The target is the ATP-dependent Clp protease adaptor ClpS from the Bacteroidota/Chlorobiota group.

Target sequence: MVKEKTRPSDKGQQLSSENKDLVVHNDDFNTFDFVIKTLIEVCNHEPEQAEQCTLIIHHNGKCVVRTGDYSTLEPMYREILNRGITATIE

Starting nanobody, numbered sequentially along the chain: EVQLVESGGGVVQPGGSLRLSCAASGFAFRSYLMYWYRQAAGIERELIASIYSLRSTYYVDSVKGRFTISRDNSENTMYLQMNSLRAEDTGLYYCAASPGFGSGELDYWGQGTLVTVSS

A model of the two together, with the target as the first chain:
């Protein structure tokens, strides 16, 4: 039985902590193609969006790839880490 | 066996235009992120633009709106169209290439082509 779902209409949902950023960070061993494929498959990016984000990560060190609440972002975050790509929820 | 050969440099007046080319061979050009760097005398090389695909380009602020990077994967060639040139654009222009996601390791460099903007 899942009882932790008893907070359905928490007005605290207006707090800034409910709208978080999933951020992918640059690394020295993945290829562009691999990161692009991951963004498409995991974050549901269109191909051009994934290419743009990957280029931004490369040049700026990081890019926001999705925005949402923690519960939405967490499974994406875990899969990105499982693929060996560095990410944070901020 | 990898070669990157820049061409198209020259002397031009301020406000003028120049088009640089970078002919590539010996690697899978389509899979590489391609770059233009420039180096003024006594200064470290600086990135000015990069391109992964026709719709995936990056520019530093100082050239945005004046320079256009492009590539033709069928000819293994990258281009830089430079418009509204200024004296501070003077320098040696290099093409470079990397397949890697990390920015600290560029696999290949050309020898550079000189651009001089003088009044």
């Amino acid at each position: 039985m899942v009882k932790e779902k008893t907070r359905p209409s928490d007005k605290g949902q207006q707090l800034s902590s409910e709208n978080k950023d999933l951020v992918v960070h640059n690394d020295d061993f993945n290829t562009f193609d691999f990161v692009i494929k991951t963004l498409i498959e995991v974050c549901n990016h269109e191909p051009e969006q994934a290419e743009q984000c990957t280029l931004i990560i490369h040049h700026n060190g990081k890019c926001v790839v999705r925005t949402g609440d923690y519960s939405t972002l967490e499974p994406m975050y875990r899969e990105i880490l499982n693929r060996g790509i560095t990410a944070t929820i901020e | 066996e990898v070669q990157l050969v820049e061409s198209g440099g020259g002397v031009v007046q301020p406000g003028g235009s120049l088009r640089l080319s970078c002919a590539a061979s010996g690697f899978a050009f389509r899979s590489y992120l391609m770059y233009w760097y420039r180096q003024a005398a006594g200064i470290e090389r600086e990135l000015i633009a990069s391109i992964y695909s026709l719709r995936s380009t990056y520019y530093v602020d100082s050239v945005k709106g004046r320079f256009t990077i492009s590539r033709d994967n069928s000819e293994n060639t990258m281009y830089l169209q430079m418009n509204s040139l200024r004296a501070e654009d003077t320098g040696l222009y290099y093409c470079a290439a990397s397949p890697g996601f990390g920015s600290g390791e560029l696999d290949y460099w050309g020898q550079g082509t000189l651009v001089t903007v003088s009044s």

All structures and outcomes described here are computed predictions, and none has been checked by experiment.

## Variant 1: Phe101Tyr

The mutation Phe101Tyr, in the binder's CDR3, lowers predicted affinity. Phe101 sits among target residues that include the hydrophobic Phe32, Val35 and Ile57, and its backbone hydrogen-bonds to target Asn30 and His58. The variant cannot be placed reliably on ClpS. Tyrosine adds only a hydroxyl, so the pocket probably tolerates the extra length or polarity poorly.

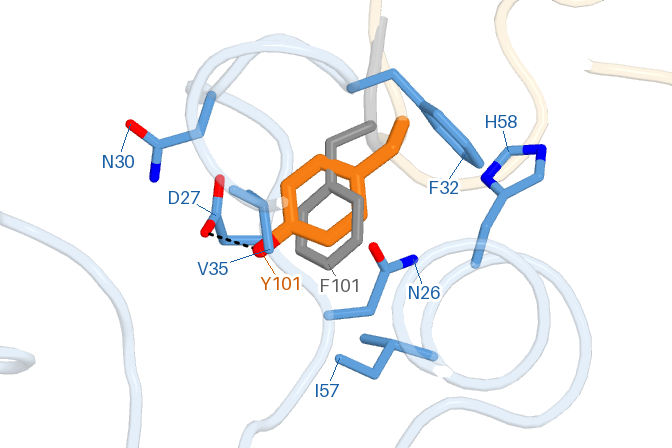
Phe101Tyr, with the old side chain in gray, the new one in orange and target residues, including Phe32, Val35 and Ile57, in blue. In every panel, a dashed line is a polar contact in that particular model; the text follows the consensus of the predictions, so the two can differ.

## Variant 2: Tyr58Arg

Predicted affinity is lower with Tyr58Arg, in CDR2. The tyrosine rests against target Leu55 and His59, whereas the arginine variant has no dependable modelled complex. A flexible, charged side chain is likely a poor substitute for a ring on this helical surface.

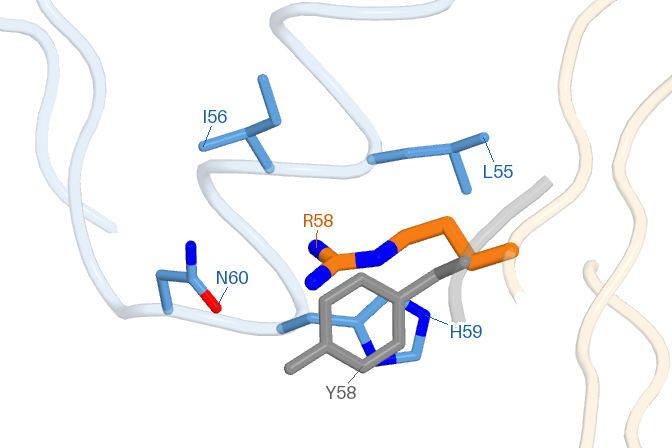
Tyr58Arg beside target Leu55, Ile56, His59 and Asn60.

## Variant 3: Tyr52Val

Tyr52Val, also in CDR2, gives lower predicted affinity. Tyr52 lies against target Phe32, Ile36 and Glu51 and hydrogen-bonds to target Asp33. The variant's placement is uncertain, but valine has no hydroxyl and is presumably too short to cover the same surface.

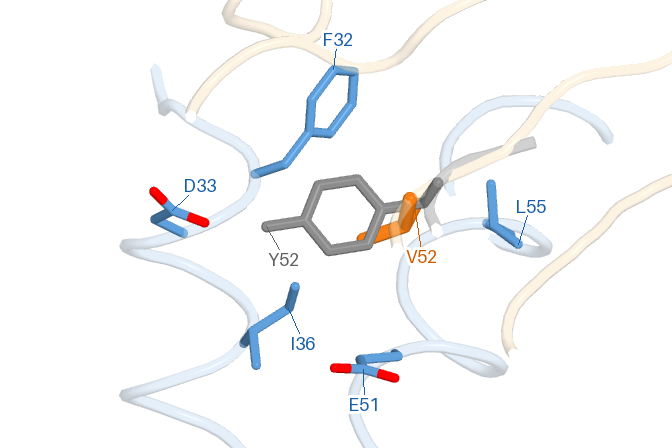
Tyr52Val with target Phe32, Asp33, Ile36 and Glu51.

## Variant 4: Leu33Ser

In CDR1, Leu33Ser lowers predicted affinity. The leucine fits against target Phe32, Leu55 and His58. No trustworthy arrangement emerges for the serine variant, though a small polar residue would be expected to leave this largely hydrophobic patch poorly covered.

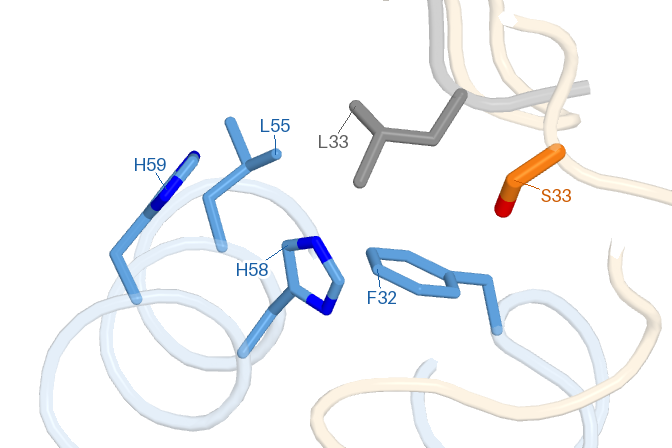
Leu33Ser near target Phe32, Leu55 and His58.

## Variant 5: Gly102Lys

Gly102Lys, in CDR3, leaves predicted affinity about the same. The glycine forms a backbone-to-backbone hydrogen bond with target Asp27. Lysine instead leans on target Asp28, and binder Phe101 loses its backbone bond to target His58. The new contact may roughly offset these losses.

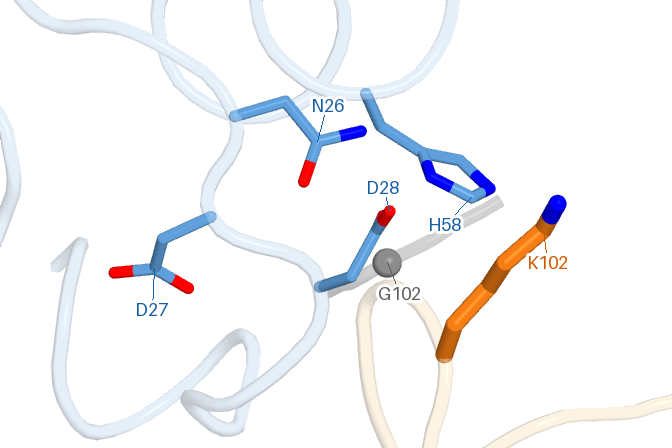
Gly102Lys with target Asp27, Asp28 and His58.

## Variant 6: Gly102Tyr

With Gly102Tyr, predicted affinity is essentially unchanged. The ring meets target Asp28 and Phe29, but the bond to target Asp27 disappears, as do binder Phe101's packing against target Asn30 and its bond to target His58. This looks like another even exchange, and the starting sequence remains the best design so far.

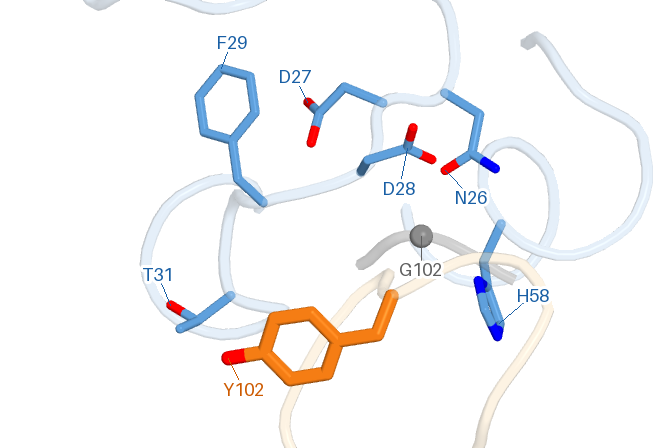
Gly102Tyr beside target Asp27, Asp28 and Phe29.

## Variant 7: Arg55Asn

Arg55Asn, in CDR2, gives much higher predicted affinity and becomes the best design so far. The arginine lies against target Glu48, while the asparagine makes a backbone hydrogen bond to target Glu51. Nearby, binder Leu54 gains contact with target Pro47 and Glu48, and binder Tyr52 with target Leu55.

The gain comes despite lost hydrogen bonds from binder Ser53, Phe101 and Gly102 to target Glu51, His58 and Asp27, respectively. Asparagine readily adopts turn conformations, so it may help by letting the whole loop settle against the target helix.

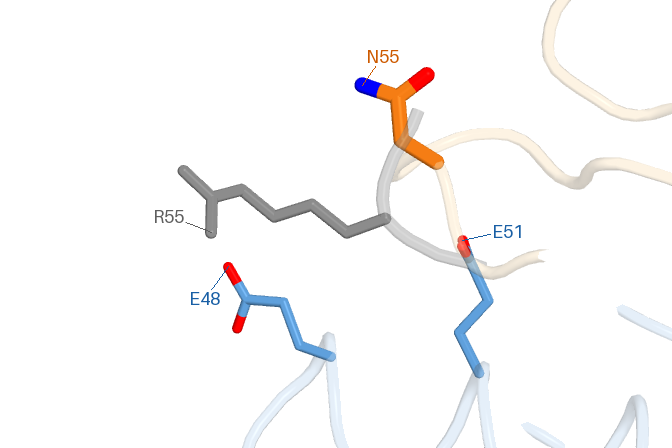
Arg55Asn with target Glu48 and Glu51.

## Variant 8: Gly100Arg

Adding Gly100Arg in CDR3 raises predicted affinity, and it is carried forward with Asn55. Both glycine and arginine only graze target Asn30, Thr31, Phe32 and His58, so direct contacts do not explain the result. The backbone bonds from binder Phe101 to target His58 and from binder Gly102 to target Asp27 return, and target Leu55 contacts binder Tyr58 instead of Tyr52. Replacing a flexible glycine may steady the loop.

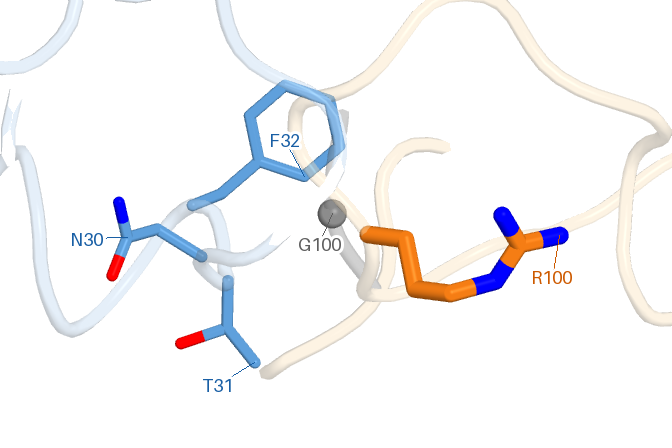
Gly100Arg near target Asn30, Thr31 and Phe32.

## Variant 9: Ser50Trp and Phe101Thr

Together, Ser50Trp in CDR2 and Phe101Thr in CDR3 make predicted affinity much lower. Tryptophan trades the serine's hydrogen bond to target His59 for packing against target Leu55. Threonine hydrogen-bonds to the backbone of target Asp27 but no longer reaches target Thr54 or Ile57, among others. Binder Leu54 also loses its hold on target Pro47, Glu48 and Glu51, and new contacts elsewhere do not compensate. Crowding at CDR2, an underfilled pocket or both could be responsible.

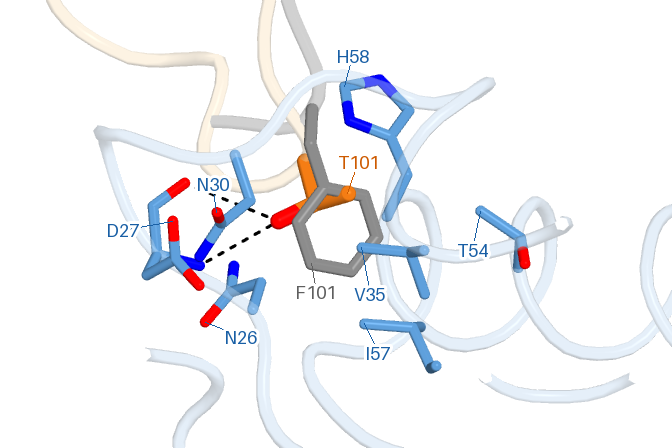
Phe101Thr among target Asn26, Asp27, Val35, Thr54 and Ile57.

## Variant 10: Asn55Gly and Phe101Leu

Predicted affinity is higher with Asn55Gly and Phe101Leu, and both join Arg100 in the best design so far. Gly55 preserves the backbone bond to target Glu51, consistent with a position where loop shape matters most. Leu101 touches fewer residues than phenylalanine but retains target Asn26, Phe32, Val35 and Ile57, plus the backbone bonds to target Asn30 and His58. Contact with target Leu55 passes from binder Tyr58 back to Tyr52. Because the mutations arrive together, neither can be credited alone.

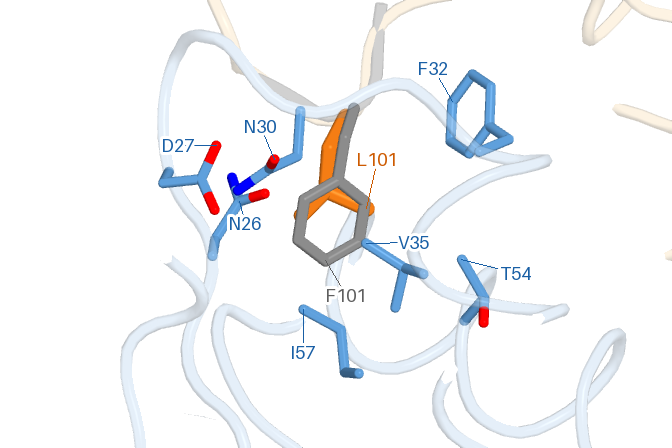
Phe101Leu among target Asn26, Phe32, Val35 and Ile57.

## Variant 11: Ser50Phe and Ser56Asn

The CDR2 pair Ser50Phe and Ser56Asn sharply lowers predicted affinity. In the best design so far, Ser50 hydrogen-bonds to target His59, and Ser56 engages target Glu51 through both backbone and side chain. The variant yields no reliable complex, so its contacts are unknown. Larger residues may disrupt these close polar interactions, although the two effects cannot be separated.

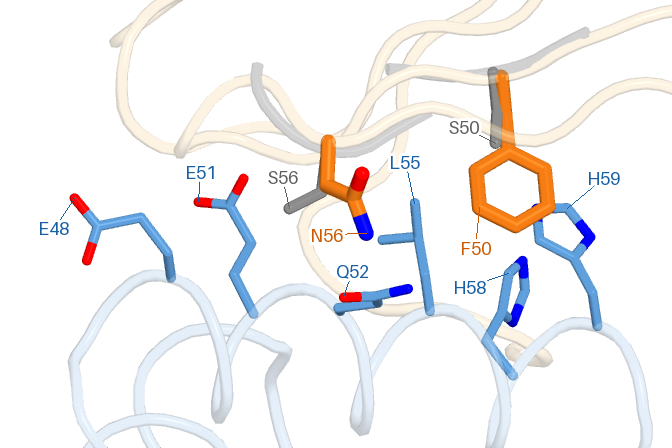
Ser56Asn and Ser50Phe, laid onto the earlier design's pose, with target Glu51, Leu55 and His59.

## Variant 12: Ser53Asn and Leu101Lys

Combining Ser53Asn with Leu101Lys gives far lower predicted affinity. Binder position 53, in CDR2, only brushes target Glu51 with either residue. Lys101 gains a salt bridge to target Asp27 and a hydrogen bond to target Asn26, but gives up target Ile57 and His58, and binder Gly102 loses its backbone bond. Placing a charge among hydrophobic residues plausibly costs more than the salt bridge returns, though Asn53 may also contribute.

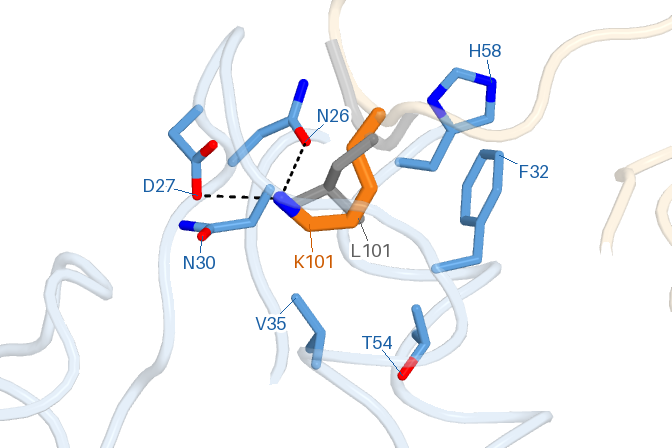
Leu101Lys with target Asn26, Asp27, Phe32 and Val35.

## Variant 13: Leu33Glu

Predicted affinity falls steeply with Leu33Glu. Glutamate still touches target Phe32 and Leu55 but no longer His58, and binder Leu101 loses contact with target Ile57. Burying a carboxylate here is probably costly. Taken with the serine variant, this suggests that binder position 33 needs a hydrophobic side chain.

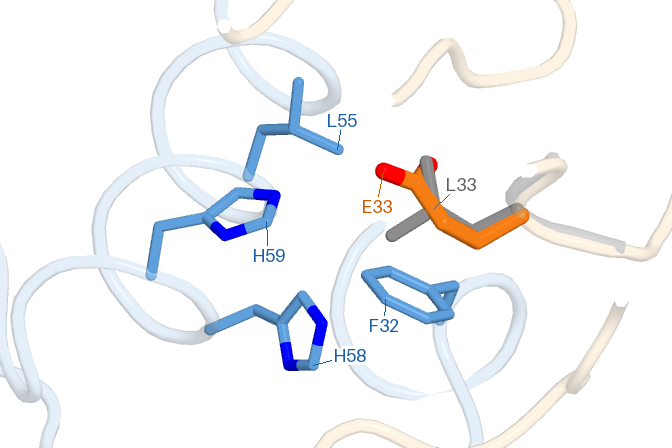
Leu33Glu near target Phe32, Leu55 and His58.

## Variant 14: Leu54Asp and Tyr58Lys

The variant carrying Leu54Asp and Tyr58Lys, both in CDR2, has much lower predicted affinity. Leu54 covers target Pro47, Glu48 and Glu51, and Tyr58 rests on target His59; their replacements cannot be positioned with confidence. Aspartate may be repelled by the glutamates, while lysine, like arginine earlier, puts a charge in place of the ring. Either could account for the loss.

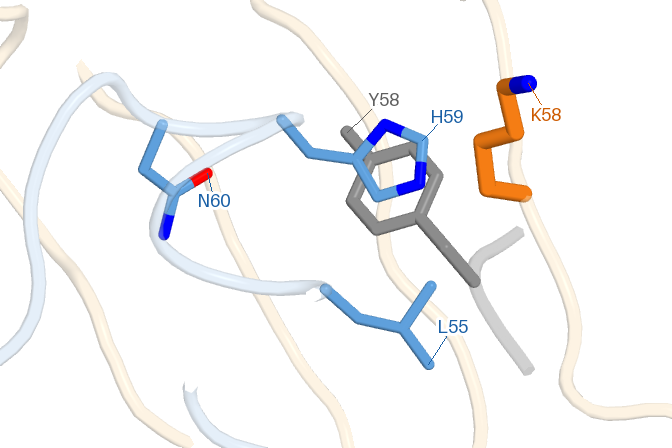
Tyr58Lys beside target Leu55, His59 and Asn60.

## Variant 15: Leu101Asn

On its own, Leu101Asn makes predicted affinity far lower. The leucine's pocket contacts and backbone bonds vanish, and asparagine merely skims target Thr31 and Asp33. The wider interface shifts too: binder Tyr35 and Leu47 meet target His59, while binder Ser31 and Tyr52 lose their hydrogen bonds to target Asp33. Since asparagine is close to leucine in size, polarity is the likely cause.

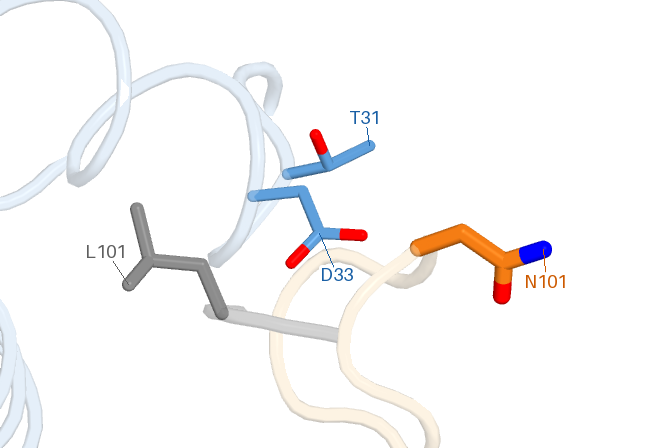
Leu101Asn, with the old binder laid onto the new pose, near target Thr31 and Asp33.

## Variant 16: Ser98Tyr

Ser98Tyr, in CDR3, greatly lowers predicted affinity. The serine has only marginal contact with target Phe32, whereas tyrosine presses against target His58. Although other contacts also form, binder Leu101 loses target Phe32 and binder Tyr52 loses target Leu55. The bulky ring may gain its contact by disturbing more valuable packing nearby.

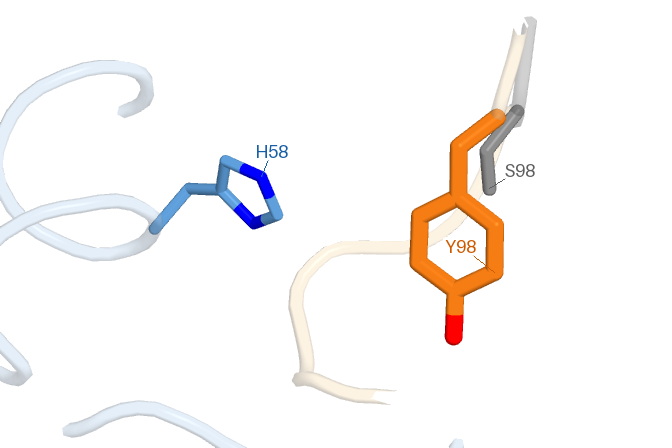
Ser98Tyr with target His58.

## Variant 17: Ser31Ile and Tyr35Arg

With Ser31Ile and Tyr35Arg in CDR1, predicted affinity is much lower. Isoleucine touches target Asp33 but cannot replace the serine's hydrogen bond to it. Arginine hardly reaches target His58, which the tyrosine both contacts and hydrogen-bonds. Binder Tyr52 also loses its bond to target Asp33 and its contact with target Leu55. These losses offer a reasonable explanation, but each mutation's share is unknown.

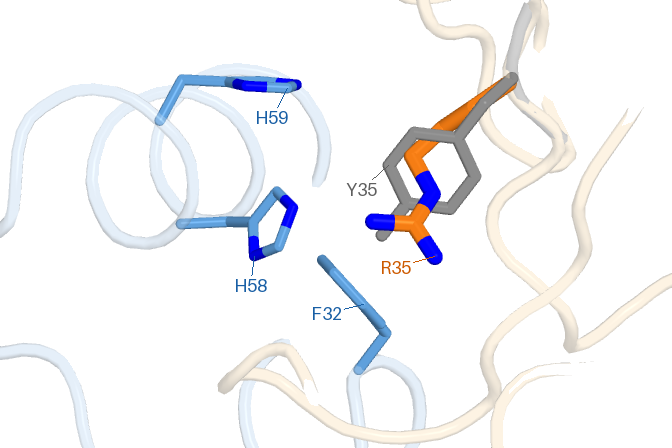
Tyr35Arg near target Phe32, His58 and His59.

## The final design

Variant 10 is the best overall. It differs from the start by Arg55Gly, Gly100Arg and Phe101Leu, has much higher predicted affinity, and forms a confidently modelled interface.

Final sequence: EVQLVESGGGVVQPGGSLRLSCAASGFAFRSYLMYWYRQAAGIERELIASIYSLGSTYYVDSVKGRFTISRDNSENTMYLQMNSLRAEDTGLYYCAASPRLGSGELDYWGQGTLVTVSS

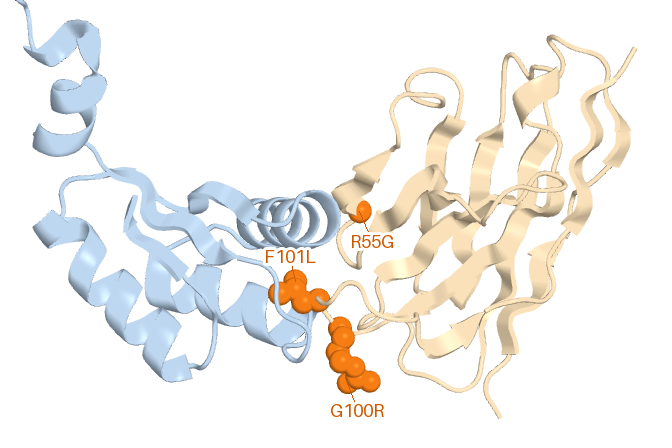
The final complex, with the target in pale blue, the binder in pale orange and the side chains that differ from the start as orange spheres.

## What ClpS wants from a binder

The predictions favor a hydrophobic center. Binder position 101 suits leucine or phenylalanine in the pocket lined by target Phe32, Val35 and Ile57, while binder Leu33 and the ring of Tyr52 cover target Phe32 and Leu55. Binder Leu54 and Tyr58 extend this packing along the target helix, at Pro47 and His59, respectively.

Around that center, the favored design keeps hydrogen bonds from binder Ser31 and Tyr52 to target Asp33, Tyr35 to target His58, Ser50 to target His59, and Ser56 to target Glu51, though most of these residues are varied only in pairs. A turn-forming asparagine or glycine at binder position 55 appears to help the CDR2 backbone engage target Glu51. Arginine is preferred to glycine at binder position 100, perhaps indirectly, while position 102 accepts lysine or tyrosine without benefit.

The predictions argue against polar or charged side chains at binder positions 33 and 101, a short side chain at 52, positive charge at 58, and bulk at 98 and probably 50. An added contact, even a salt bridge, is not predicted to help when it comes at the expense of the hydrophobic center.